Nanobody Mutations at a Phage gp6-like Head-Tail Connector Protein

A helix-borne glutamate, with aromatic and aliphatic side chains for neighbours, marks the site studied here on the target, a phage gp6-like head-tail connector protein. The binder is a nanobody, and both chains are numbered sequentially, without an antibody numbering scheme. All structures and changes in binding come from a model's assessment of each variant, not from measurement.

Target sequence: MVNYNFYRTEYCGDSIEAADFDRLSKRASEQLARYEKIYRVDGDEAARSMAVCAMADALYYFEAAANGGAVTSSSIGSVSSSRQAPEIDVSAKSQNRELYRCASLYMDIYRGCGQC

Starting nanobody: EVQLVESGGGLVQAGGFLRLSCELRGSTLSNKIMAWFRQAPGKEREFVAGMARAPYYGEFVKGRFTISRDNAKSTVYLQMSSLKPEDTAIYFCARIRFVSLLEDHGGQDYWGRGTQVTVSS

In silico complex, binder last:
């Protein structure tokens, strides 16, 4: 199981606060487990833990965007040059595409030859 | 707070070289995905190069520019060579929020102020 200490120290995550991490990492882990049931997925436990962290960050970013970009004292703070443009596609399709890409940063996912 | 600080821009002759630096402050560079964009006057901002687990490049600058990173200095570099007048632009460093939108506008959560690169003929 991926915990907040791993997120902060091994993944070096700085977007999610401790209070939200267990909820987001659980959702991320459930989605990764779904990929593992549907596709051939290769990677060790360290790679899996990194994938869960990347996916949890993505879920956090989508929640923040869906809430109208409400900014707290998290890592989305002000940069002197500007905030990023606010219009982010938060549809389920867009989120699923991103979660897959985040998992793919660390895990080798084989989709096109599932029958082999 | 997270800040991106570009440096290394300037005036250079065609065929010349520049190395742009982007320092990530307020966060570690490890496992962050970083990219360079540029915007010429009157044109849309365009993707130049990105550094995920490996580098990749926009089609028009491939072969002339190299992106690299130094995690100890929390810095990403863009080594530019064989510069042409059409490379004249403000070059921006960005941190990528959404991997699926790495090259697209909207995938970034932090931008630097930019550094001017001017290539004279």
């Amino acid at each position: 199981m991926v915990n907040y200490n791993f997120y902060r120290t091994e993944y070096c995550g700085d977007s999610i606060e401790a209070a939200d991490f267990d909820r987001l990492s659980k959702r991320a882990s459930e989605q990764l487990a779904r990929y593992e049931k549907i596709y051939r997925v290769d990677g060790d436990e360290a790679a899996r833990s990194m994938a869960v962290c990347a996916m949890a960050d993505a879920l956090y970013y989508f929640e923040a965007a869906a809430n109208g970009g409400a900014v707290t004292s998290s890592s989305i703070g002000s940069v002197s040059s500007s905030r990023q443009a606010p219009e982010i596609d938060v549809s389920a399709k867009s989120q699923n595409r991103e979660l897959y890409r985040c998992a793919s940063l660390y895990m080798d996912i084989y989709r096109g030859c599932g029958q082999c | 707070e997270v800040q991106l600080v570009e440096s290394g821009g300037g005036l250079v002759q065609a065929g010349g070289f520049l190395r742009l630096s982007c320092e990530l402050r307020g966060s570690t560079l490890s496992n962050k995905i970083m990219a360079w964009f540029r915007q010429a006057p009157g044109k849309e901002r365009e993707f130049v190069a990105g550094m995920a687990r490996a580098p990749y490049y926009g089609e028009f600058v491939k072969g002339r520019f190299t992106i690299s990173r130094d995690n100890a200095k929390s810095t990403v570099y863009l080594q530019m060579s064989s510069l042409k007048p059409e490379d004249t632009a403000i070059y921006f460093c960005a941190r990528i929020r959404f991997v699926s939108l790495l090259e697209d506008h909207g995938g970034q959560d932090y931008w630097g102020r930019g550094t001017q690169v001017t290539v004279s003929s």

In the starting design, which is the first running best, CDR3 residues 97–100 lie against target Tyr61, Phe62 and the helix bearing that glutamate, Glu98. CDR1 meets target Tyr11, Cys12 and Asp14, while CDR2 reaches target Leu105.

1. The first candidate, with N31I, R95F and D109R, is a poorer predicted binder than the start. It has no reliable placement on the target. Isoleucine cannot reproduce the side-chain hydrogen bonding available to binder Asn31, which bonds to the target's Tyr11 backbone. The other two positions have no stable contacts to lose, but their charge changes may also matter.

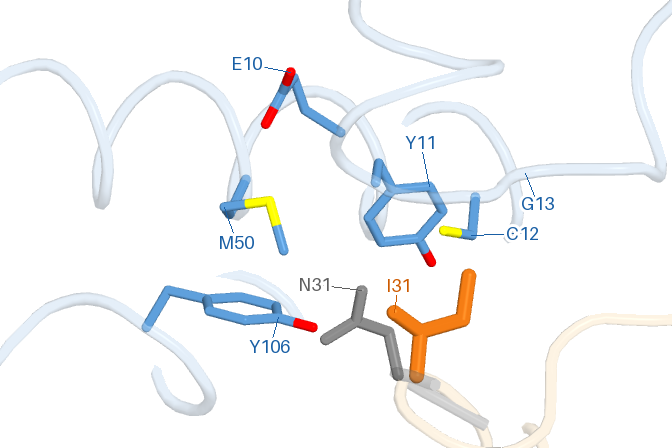
N31I (old side chain gray, new orange) is overlaid on the earlier pose near target Tyr11, Cys12 and Tyr106 (blue). The close-ups each come from a single predicted structure, whose polar contacts are dashed; the text counts only contacts that most of the models share.

2. Together, V99P, G106D and Q108A are predicted to weaken binding severely, leaving the pose uncertain. Binder Val99 packs against target Arg101 and Leu105 and hydrogen-bonds through its backbone to target Glu98. Proline has no amide hydrogen to donate, making it a likelier culprit than the two peripheral mutations.

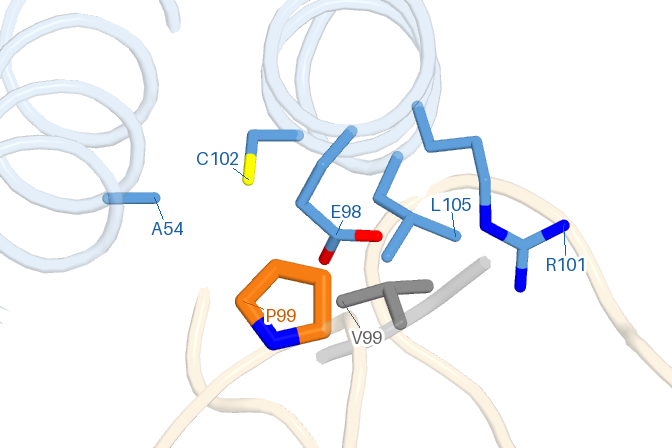
V99P is shown with target Glu98, Arg101 and Leu105.

3. The pair I33L and R97N underperforms badly in silico. Binder Ile33 rests on target Leu105, and binder Arg97 on target Tyr61. The shorter asparagine may cover that ring poorly, but without a dependable pose the two effects cannot be separated.

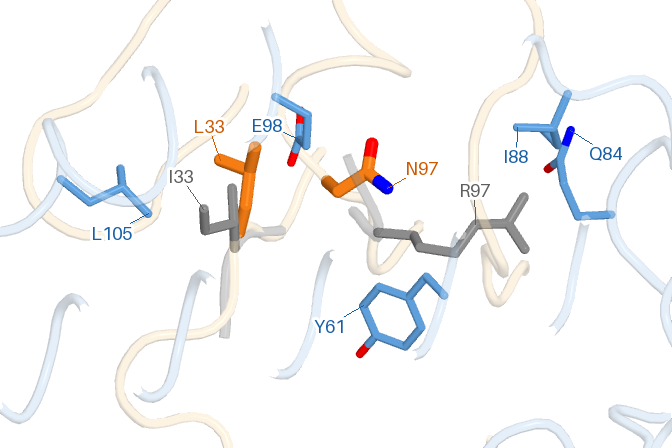
R97N and I33L are overlaid on the earlier pose beside target Tyr61 and Leu105.

4. Combining R95W with Y110N is expected to hurt greatly, and no convincing complex emerges. Binder Arg95 has no persistent target contact and Tyr110 only grazes target Ser75, so the contacts do not explain the loss.

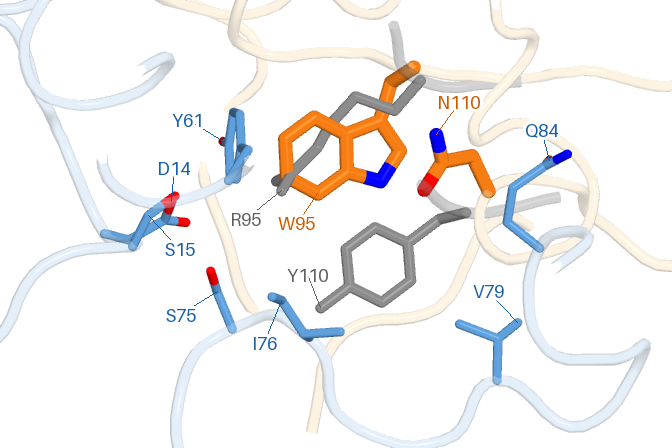
Y110N and R95W are overlaid on the earlier pose near target Asp14, Tyr61 and Ser75.

5. The candidate bearing I33W, R97D and S100Q is a far poorer predicted binder. Its placement is unresolved. The mutations alter the packing on target Leu105 and Tyr61 and replace binder Ser100, which bonds to target Glu98 through both side chain and backbone. Added bulk, or a new negative charge near that glutamate, could be responsible.

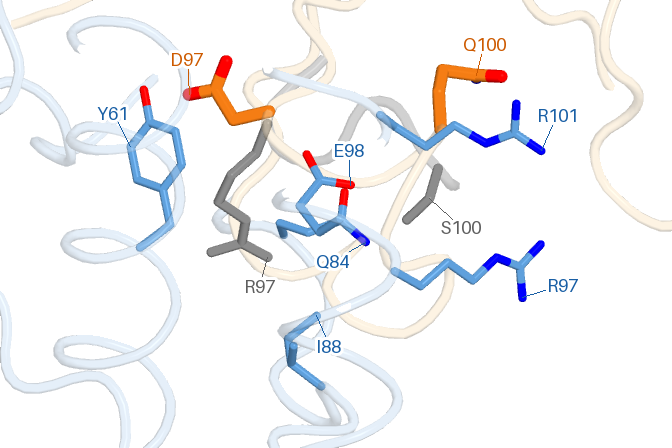
S100Q and R97D are overlaid on the earlier pose with target Tyr61, Arg97 and Glu98.

6. With S30I, R97H and Q108A, the nanobody outperforms the start in silico and becomes the running best. Binder Ile30 offers target Cys12 a more hydrophobic partner, His97 brings a ring to target Tyr61, and Ala108 stays clear. As the pose shifts, binder Thr28 reaches target Cys12 and Asn31 bonds to target Tyr106, while Ile33 loses its packing on target Leu105. No mutation can be credited alone.

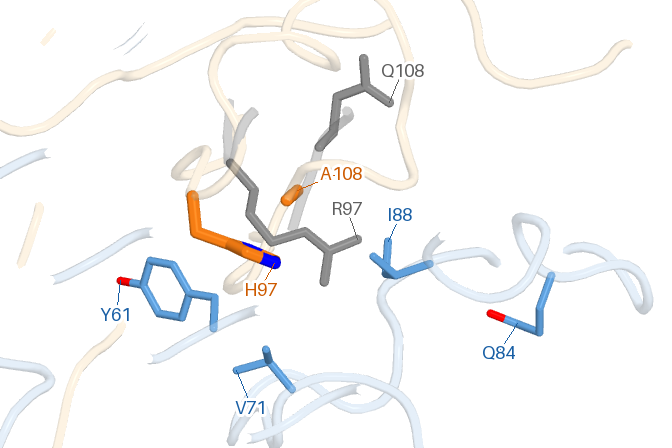
R97H and Q108A are shown with target Tyr61, Gln84 and Ile88.

7. Adding T28P, A54K and V99I is predicted to strengthen binding, and all three are carried forward. In an adjusted pose, binder Ile99 retains valine's contacts and adds target Cys102, suggesting that the extra carbon fills spare room. Binder Pro28 still packs on target Cys12, and Lys54 finds no steady partner.

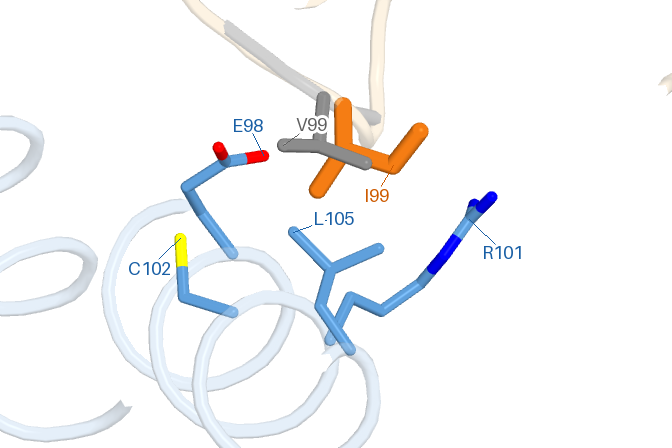
V99I is shown against target Glu98, Arg101, Cys102 and Leu105.

8. Introducing I33L, F98L and Y110F is predicted to be deleterious. Binder Phe98 nestles among target Tyr61, Phe62, Ile88 and Glu98; leucine trades Ile88 for Ala58 and may match the aromatic neighbours less well. The pose moves, positions 33 and 110 lose their faint contacts, and binder Ser100 stops packing on target Glu98.

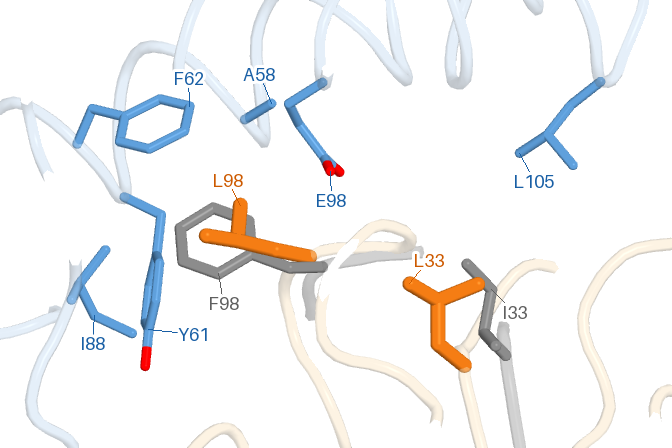
F98L and I33L are shown with target Tyr61, Phe62, Ile88 and Leu105.

9. The set K32V, I99V and S100T underperforms the running best by a wide margin in silico, with no trustworthy pose. Valine lacks the amine with which binder Lys32 bonds to the target's Cys12 backbone, and threonine adds a branch beside target Glu98. Val99 is tolerated in earlier designs, so it probably does not explain the whole loss.

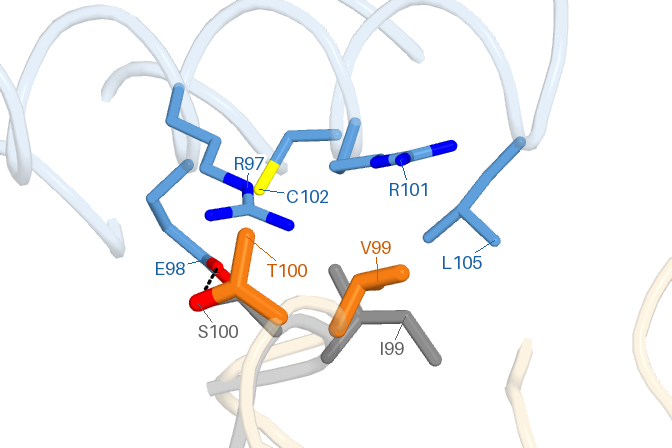
S100T and I99V are shown with target Glu98, Arg101 and Cys102.

10. Binding is predicted to weaken sharply with K32V, A52V and F98T. The model cannot settle on a placement. The lysine's bond is again forfeited, and small, polar threonine probably cannot fill the space that binder Phe98 occupies beside target Tyr61 and Phe62. Binder Ala52 only brushes target Leu105, and valine's effect there is masked.

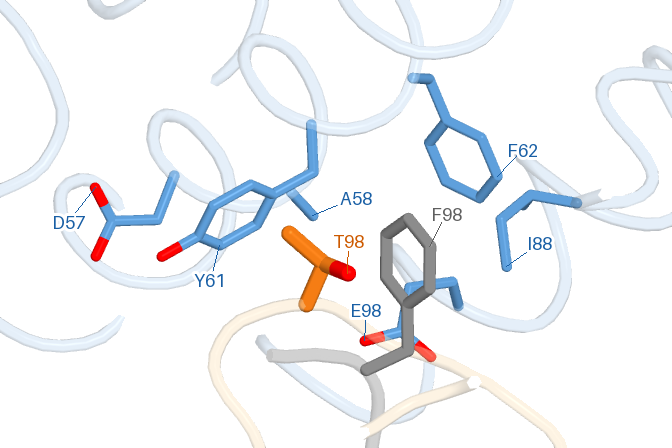
F98T is overlaid on the earlier pose among target Tyr61, Phe62 and Ile88.

11. On its own, I99Y yields a much poorer predicted binder, lacking a credible pose. Binder Ile99 fits against target Arg101, Cys102 and Leu105, where a long ring tipped with a hydroxyl is apparently hard to accommodate.

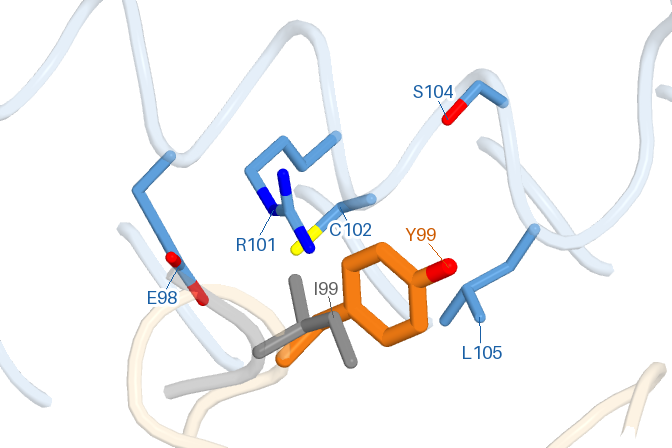
I99Y is shown near target Arg101, Cys102 and Leu105.

12. The combination of H97F, F98L and I99F is expected to hurt. Binder Phe97 keeps target Tyr61 and gains Ile88, but Leu98 exchanges target Tyr61 for Ala58. Binder Phe99 preserves the backbone bond to target Glu98 while losing Cys102. A ring can therefore be placed at 99, although the packing here seems less complementary overall.

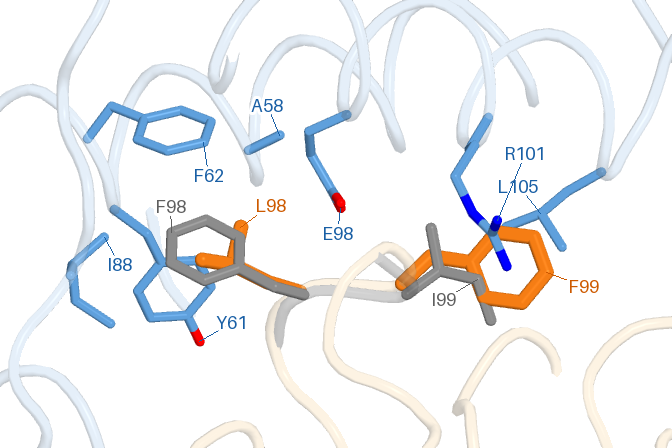
F98L and I99F are shown with target Tyr61, Phe62, Glu98 and Leu105.

13. Pairing R95N with S100N is predicted to be strongly deleterious. Binder Asn100 keeps the bonds to target Glu98 and adds others to target Arg101 and the Arg97 backbone. Binder Arg95, by now salt-bridged to target Asp14, gives up that bridge; in the shifted pose, Lys32 takes it over and releases the target's Cys12 backbone. Extra hydrogen bonds evidently do not guarantee a better prediction.

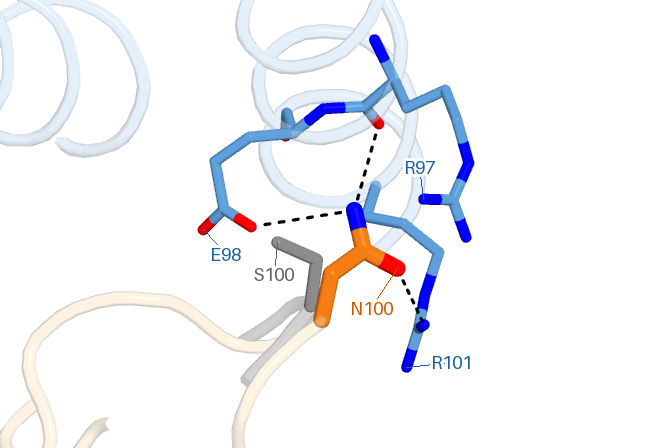
S100N is shown with target Arg97, Glu98 and Arg101.

14. R95Y and H105P together give a better predicted binder, which becomes the running best. Binder Tyr95 has no stable contact, so the arginine's bridge to target Asp14 appears dispensable. The pose shifts, and binder Pro105, previously an unengaged histidine, bonds through its backbone to target Gln84, as does binder Asp109. Binder His97 gains a hydrogen bond to target Tyr61, and Phe98 reaches target Ala58. The benefit may lie in this reseating of CDR3.

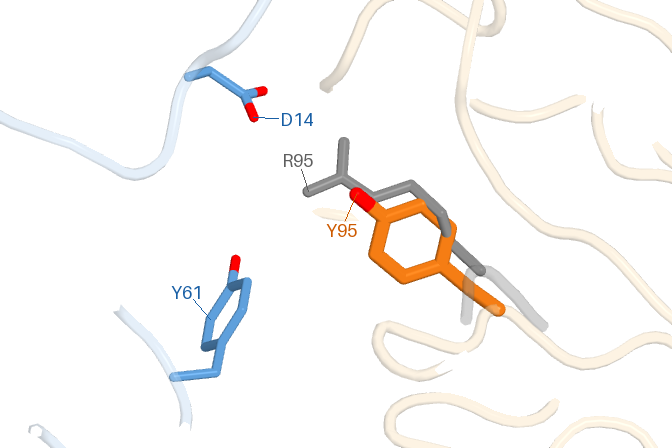
R95Y is shown with target Asp14 and Tyr61.

15. The candidate with H97M and I99E falls far behind in silico, and its pose is indeterminate. Methionine cannot match binder His97's hydrogen bond to target Tyr61. Glutamate at 99 would put a charge against hydrophobic target Leu105 and near Glu98, a cost that target Arg101 may not offset.

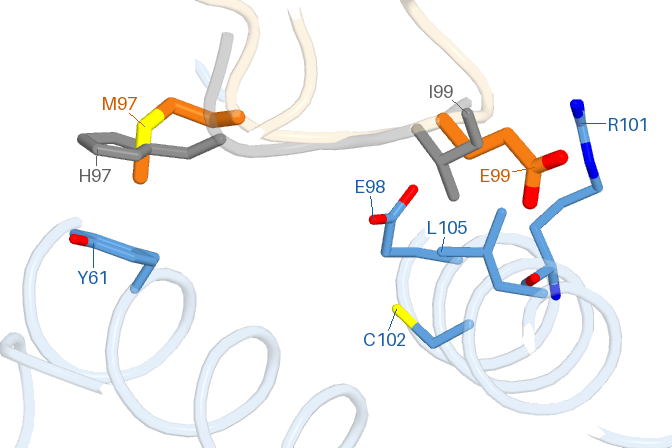
H97M and I99E are overlaid on the earlier pose with target Tyr61, Glu98 and Leu105.

16. Tested alone, A52V is predicted to be beneficial and is retained. Alanine's glancing contact with target Leu105 becomes proper packing, plausibly because valine's two methyl groups close a hydrophobic gap. The loss in candidate 10 thus more likely arises from its other mutations.

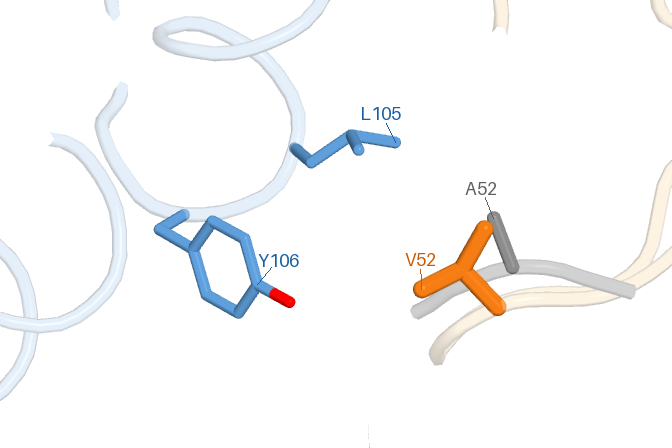
A52V is shown beside target Leu105 and Tyr106.

17. The single mutation I99P is predicted to weaken binding substantially. Proline still packs on target Arg101, Cys102 and Leu105, but the backbone hydrogen bond to target Glu98 disappears, which is the most likely cause. Elsewhere, binder Asn31 loses its packing on target Tyr106, and binder Glu1 meets target Val79.

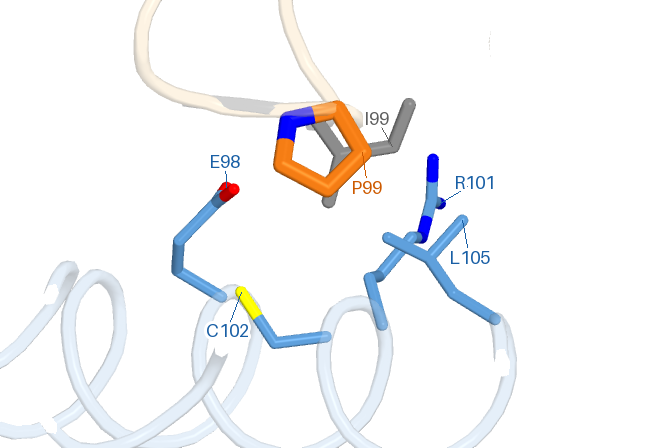
I99P is shown with target Glu98, Arg101, Cys102 and Leu105.

The best design overall is candidate 16, carrying T28P, S30I, A52V, A54K, R95Y, R97H, V99I, H105P and Q108A. It is a far better predicted binder than the start, with a confidently modelled interface.

Final nanobody: EVQLVESGGGLVQAGGFLRLSCELRGSPLINKIMAWFRQAPGKEREFVAGMVRKPYYGEFVKGRFTISRDNAKSTVYLQMSSLKPEDTAIYFCAYIHFISLLEDPGGADYWGRGTQVTVSS

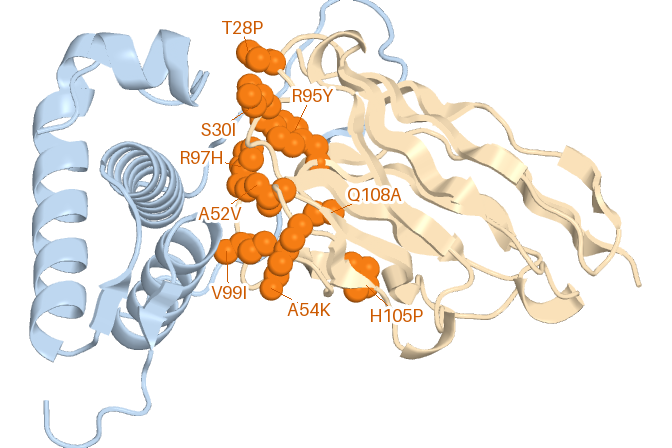
The final complex shows the target in pale blue and the binder in pale orange, with side chains that differ from the start as orange spheres.

The predictions favor an interface centred on binder residues 97–100: histidine at 97 against target Tyr61, phenylalanine at 98 among target Tyr61, Phe62 and Ile88, isoleucine at 99 over target Cys102 and Leu105, and a small serine at 100. The backbones of 99 and 100 should remain free to bond with target Glu98. Valine at 52 adds packing on target Leu105, the only gain traced to a single mutation.

Around this core, the favored design sets nonpolar binder residues 28 and 30 on target Cys12 and keeps polar Ser27, Asn31 and Lys32 for the target's Tyr11–Asp14 stretch. Binder Val2, Leu4 and Asp109–Trp111 hydrogen-bond along target Ser81–Gln84.

The clearest things to avoid are proline and tyrosine at binder position 99. On the weaker evidence of combined mutations, the predictions also disfavor acidic residues at 97 or 99, smaller side chains at 98, larger ones at 100, and hydrophobic replacements at 31 or 32.